Researcher: The target is zebrafish leucine-rich repeat-containing protein 39 (lrrc39): MTGVTVCCGTVNSIKALWETRIKKTKDDLKKEKEQKDRRAVGRLTGAWEDRIILAKLKEKIVTEEGRVILRIEKEEWKTLPPALVQLSQIQEWQLHRIGLQRIPRFISSFQSLIVLDLSRNSVTEIPKEIGKLTRLRELLLSYNRVSYVPEELGCCENLEKLELAMNRDLDELPTQLSNLKKLSHLDLSMNQFTTIPDCVVNLPSLEWLDMGSNILETLPDNIHRMEKLHTLWLPRNELEYLPDNISRMKSLDTLVLSKNKLRDIPPLMEGMSNLRFVNFRDNPLTYDVTLPDLNEDVEEEENDREMFGREFMNFYIQEARKRGSQNFTSVLNVMLEGVSETA

The starting nanobody is: EVQVVESGGGLVQPGGSLRLSCAASGFTFSRYSYAMAWYRQAPGNQHERVAIITSGGSTNYPDSVKGRFTISRDNAKNTGYLQMNSLKSEDTAVYYCAARYWYEGYRPEYDYWGQGTQVTVSS

Where does it sit?

Modeller: Mostly on loops. Numbering each chain sequentially, without an antibody scheme, binder CDR2 meets target D169, D171, Q192 and T194. Binder S33 and W102 rest against target R168, while binder Y39, R49 and R100 engage target E238. All structures and binding outcomes here are computed, not measured.

Researcher: The first trial is Y103G with Y110F, in CDR3. Y103 grazes target R168, and Y110 has no stable contact. Do they strengthen the binder's hold?

Modeller: No, predicted binding stays roughly where it was, so the starting design remains the parent. The G103 backbone hydrogen-bonds to target R168, and F110 lies against target I215 and E238. Losses elsewhere, including binder R100's salt bridge, may cancel those gains.

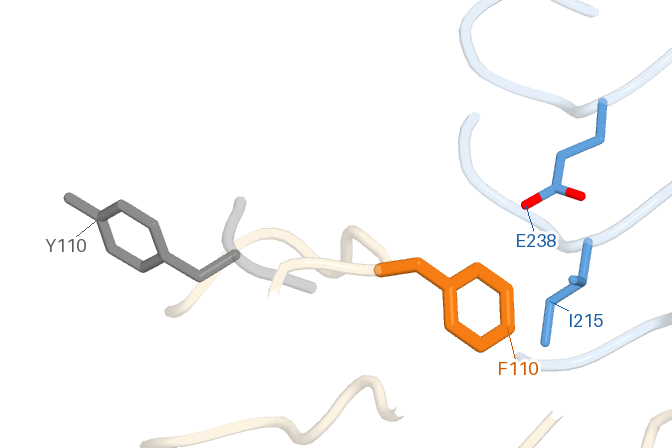
Y110F near target I215 and E238, with the old binder overlaid on the new pose, the old side chain gray, the new one orange and target residues blue. Throughout, dashed lines are the polar contacts of just the one model drawn; the discussion ignores those that don't recur across predictions.

Researcher: A35, in CDR1, brushes target Q192 and I215. Does A35T, together with Y103G, cost us any binding?

Modeller: Yes, predicted binding falls. No reliable pose emerges, so contacts cannot explain why.

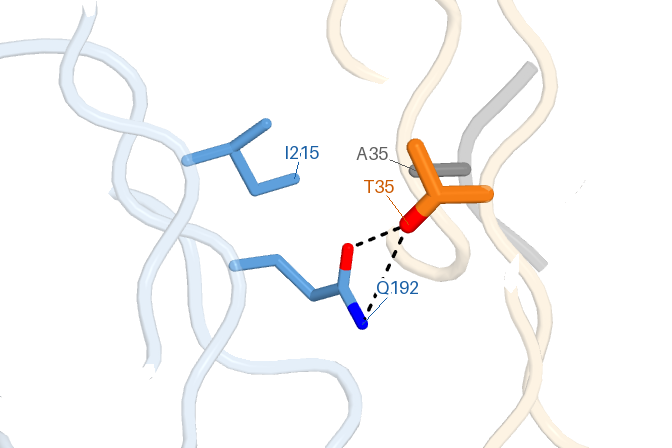
A35T with target Q192 and I215.

Researcher: Binder S33 touches target R168 and hydrogen-bonds to D169. Binder R107 lies against target M190 and S213, near the similarly charged R236. Do S33E and R107E make a weaker binder?

Modeller: Yes, far weaker in the prediction, with an uncertain pose. Glutamate may be repelled by target D169, but neither mutation is tested alone.

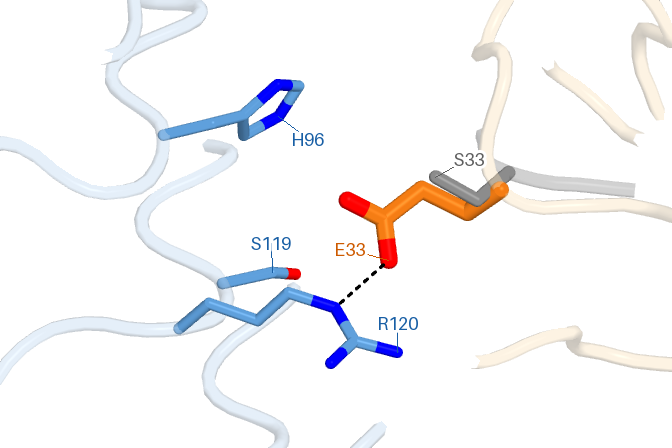
S33E with target H96, S119 and R120, the old binder overlaid on the new pose.

Researcher: In CDR3, G105 skims target M166 and E109 has no lasting partner. G105F with E109S: good idea or bad?

Modeller: Mildly bad; modelled binding drops slightly. The placement is too doubtful to suggest a cause.

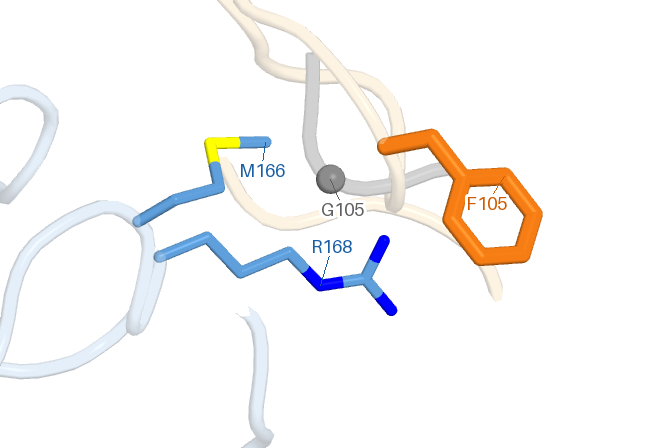
G105F with target M166 and R168.

Researcher: G56, in CDR2, just reaches target D171, much as Y103 does target R168. Does G56S with Y103G strengthen the hold?

Modeller: Yes, slightly, by prediction, and this becomes the parent. S56 hydrogen-bonds to target D171, while G103 still only grazes R168. The pose shifts, and binder Y106 replaces R107 against target M190. A hydroxyl plausibly suits the aspartate, though either mutation could be responsible.

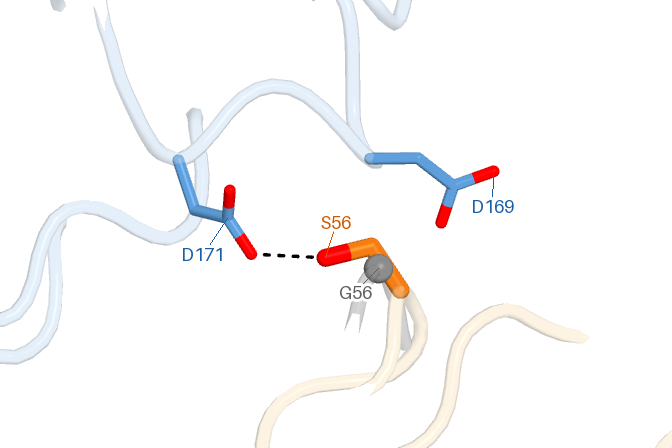
G56S with target D169 and D171.

Researcher: Binder S56 now bonds to target D171, and binder N60 rests on target T194. Do S56G and N60T cost us anything?

Modeller: Yes, a little predicted binding is lost. In a shifted pose, T60 hydrogen-bonds to target T194, but G56 only brushes target D169 and D171. The new bond apparently does not make up for the other changes.

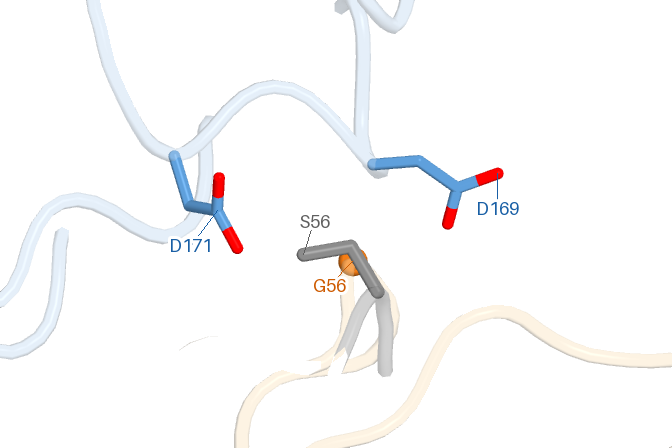
S56G with target D169 and D171.

Researcher: Now pair S56G, at that same D171 contact, with Y101F, where the CDR3 tyrosine has no stable partner. Is the binder weaker?

Modeller: Yes, it is predicted to be weaker. F101 finds no partner either, and G56 loses the serine's bond. The binder moves, gaining some contacts but lifting its I52 off target T194, which may contribute.

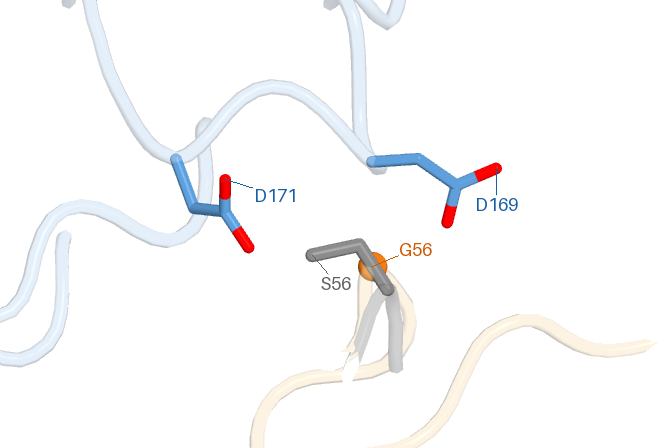
S56G beside target D169 and D171.

Researcher: Binder R31 has no steady contact, while S56 and N60 meet target D171 and T194. R31S, S56G and N60R: good idea or bad?

Modeller: Bad; predicted binding drops sharply, and no trustworthy pose appears. Arginine might be too long to fit against target T194, but that is conjecture.

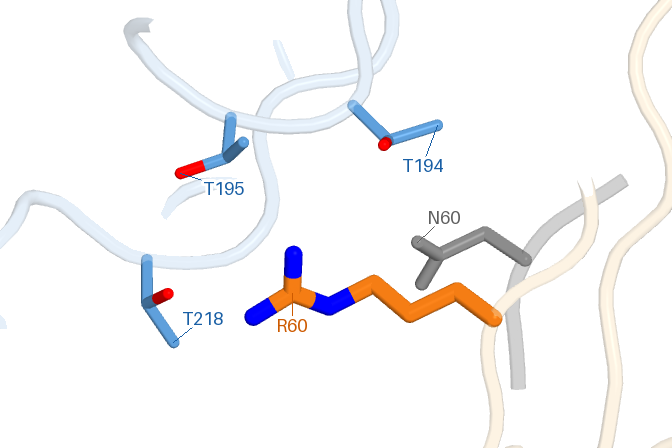
N60R with target T194, T195 and T218.

Researcher: I52, in CDR2, sits against target T194 and I215. Does I52V, with S56G at the D171 contact, strengthen the hold?

Modeller: Yes, modelled binding strengthens, and both mutations enter the parent. V52 keeps only target T194, G56 grazes target D171, and binder S58 settles against that aspartate as the pose shifts. Since S56G fares worse with other partners, the smaller valine may permit better seating here.

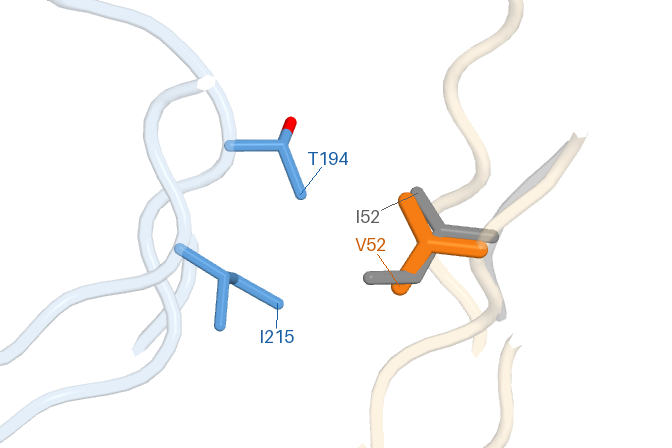
I52V with target T194 and I215.

Researcher: Binder V52 rests on target T194, and binder G103 skims target M166 and R168. Do V52I and G103S cost us binding?

Modeller: Yes, binding is predicted to fall. I52 trades target T194 for I215, and S103 hardly reaches target M166. The loop may prefer glycine's flexibility, but this trial cannot separate the mutations.

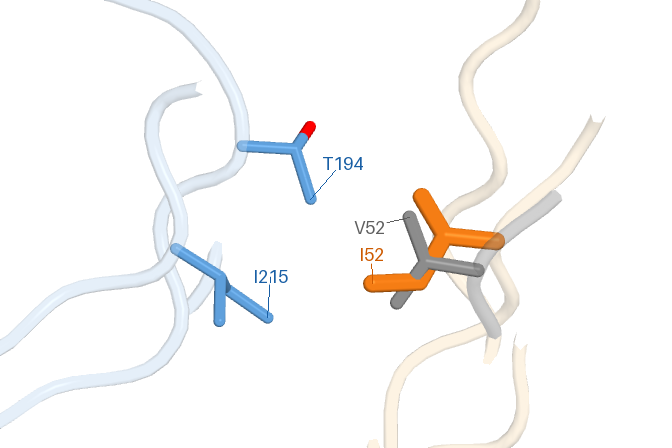
V52I with target T194 and I215.

Researcher: Binder T54 hydrogen-bonds to target D171 and nestles against it and Q192. Binder Y32 has no lasting contact. Do Y32N and T54N weaken the binder?

Modeller: Yes, greatly, according to the prediction, and the pose is unreliable. Asparagine may fail to reproduce threonine's compact fit and hydroxyl bond, though Y32N could also matter.

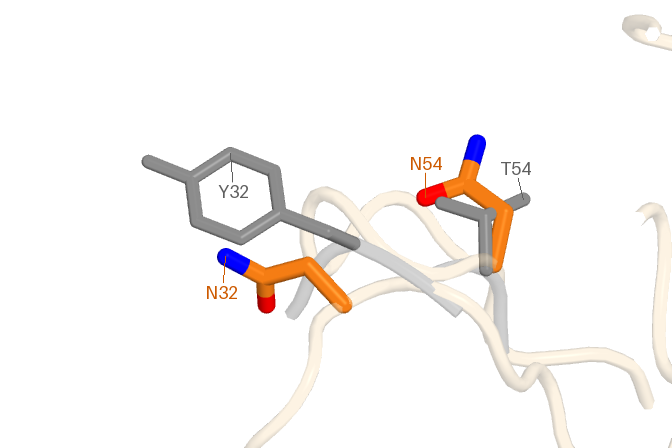
T54N and Y32N, with the old binder overlaid on the new pose.

Researcher: R31 and Y32, in CDR1, make no stable contacts, and binder V52 touches target T194. R31S, Y32G and V52I: good idea or bad?

Modeller: Modestly good; predicted affinity rises slightly, giving a new parent. I52 spans target T194 and I215, while S31 and G32 remain unengaged. With V52I appearing in both a loss and a gain, its effect probably depends on context.

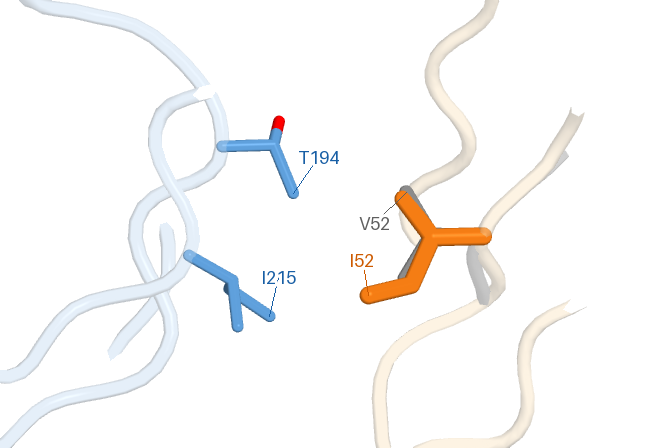
V52I beside target T194 and I215.

Researcher: Binder G56 makes only glancing contact with target D171. Does G56K strengthen the hold?

Modeller: Yes, predicted binding is far stronger, and the lysine is carried forward. K56 forms salt bridges with target D171 and E172, hydrogen-bonds to the backbone of target S147, and lies along S147, D169 and D171. This mutation stands alone, so it earns the credit. A long, positive side chain likely complements this acidic patch.

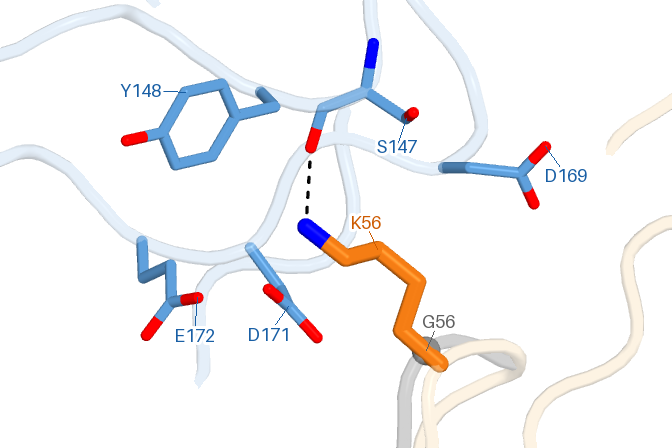
G56K with target S147, Y148, D169, D171 and E172.

Researcher: Framework P62 grazes target E217. In CDR3, G105 and R107 lack steady contacts, while Y106 touches target M166, M190 and S213, bonding to the S213 backbone. Do P62K, G105Y, Y106G and R107W cost us anything?

Modeller: No, the design gains predicted binding and becomes the parent. In a shifted pose, K62 forms salt bridges with target E217 and E240. Y105 has no stable partner, while G106 and W107 only brush target M166 and M190, respectively. The charge pairing seems the likeliest cause, but it is not isolated.

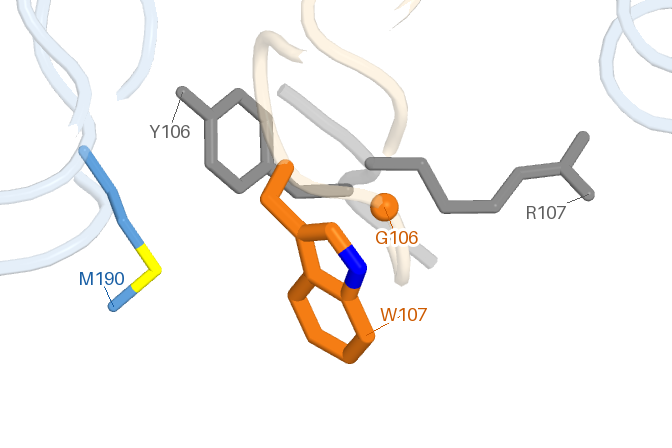
Y106G and R107W with target M190, the old binder overlaid on the new pose.

Researcher: Binder K56 bridges target D171 and E172, G103 skims target M166 and R168, and Y110 rests on target G9. Do K56V, G103W and Y110F make a weaker binder?

Modeller: Yes, a far weaker one, as modelled. The pose moves, and V56 touches target D169 and D171 without the salt bridges or backbone bond. W103 and F110 make only faint contacts. Losing the positive charge probably outweighs the contacts gained elsewhere, although the other mutations may share the blame.

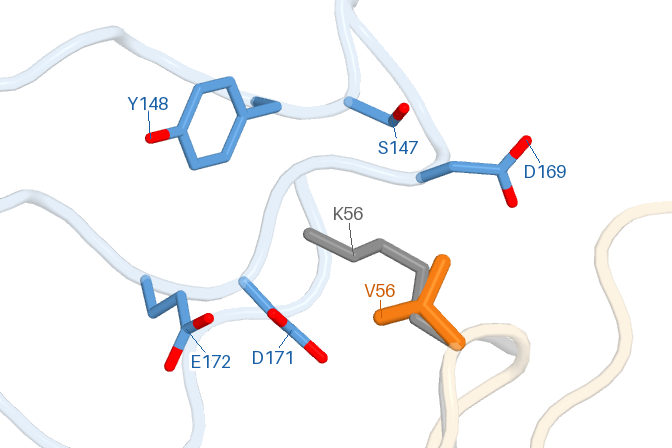
K56V with target S147, Y148, D169, D171 and E172.

Researcher: Binder K56 holds that acidic patch, and binder Y105 is unengaged. K56R with Y105D: good idea or bad?

Modeller: Neither, really. Predicted binding holds steady, and the parent stays. R56 reproduces the lysine's contacts, D105 finds no partner, and a shift lets binder Y110 hydrogen-bond to target E238. This suggests that charge and reach are what position 56 needs.

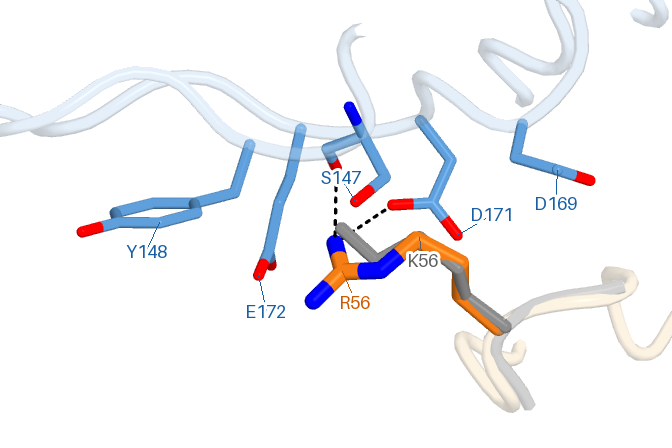
K56R with target S147, Y148, D169, D171 and E172.

Researcher: Binder W107 just reaches target M190. Does W107Y strengthen the hold?

Modeller: No, computed binding is about the same, so the parent is kept. The pose shifts, yet Y107 only skims target M190, S213 and R236. Neither ring seems engaged enough for the swap to matter.

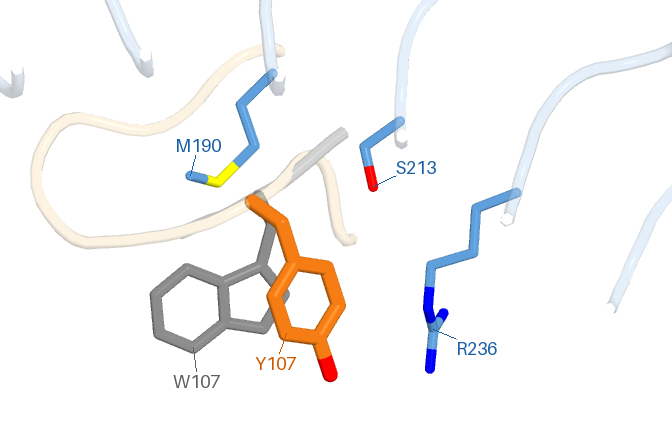
W107Y with target M190, S213 and R236.

Researcher: Which design is best overall?

Modeller: The current parent, carrying R31S, Y32G, G56K, P62K, Y103G, G105Y, Y106G and R107W. It is predicted to bind far better than the start, with a confidently modelled interface.

Its sequence is: EVQVVESGGGLVQPGGSLRLSCAASGFTFSSGSYAMAWYRQAPGNQHERVAIITSKGSTNYKDSVKGRFTISRDNAKNTGYLQMNSLKSEDTAVYYCAARYWGEYGWPEYDYWGQGTQVTVSS

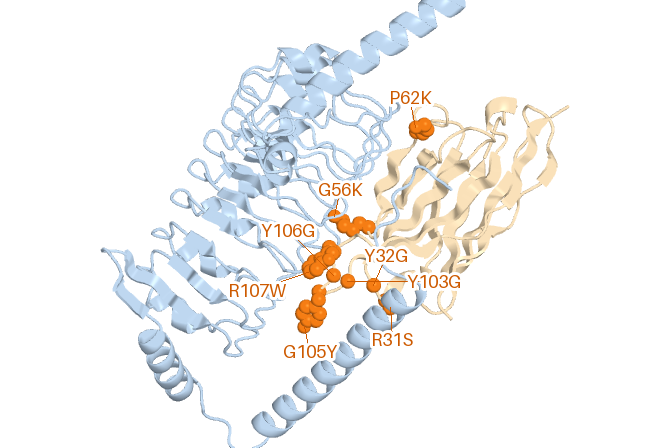
The whole final complex, with the target pale blue, the binder pale orange and side chains that differ from the start as orange spheres.

Researcher: What does this target want from a binder?

Modeller: The predictions favor positive charge facing its acidic patches. The clearest case is lysine or arginine at binder position 56, reaching target D171 and E172. Lysine at binder position 62, facing target E217 and E240, has less direct support.

They also favor keeping the small hydroxyl residues, binder S33, T54, S55 and S58, around target D169, D171 and Q192. Binder W102 supplies a broad ring against target R168, Q192 and I215, and binder Y39, R49 and R100 hold target E238, though no trial varies those binder residues. Position 52 suits a branched hydrophobic side chain, isoleucine or valine depending on context.

Avoid trading the charge at 56 for valine, and be wary of glutamate at 33 or 107, asparagine at 54 and arginine at 60. Each appears in a large predicted loss, although always alongside other mutations.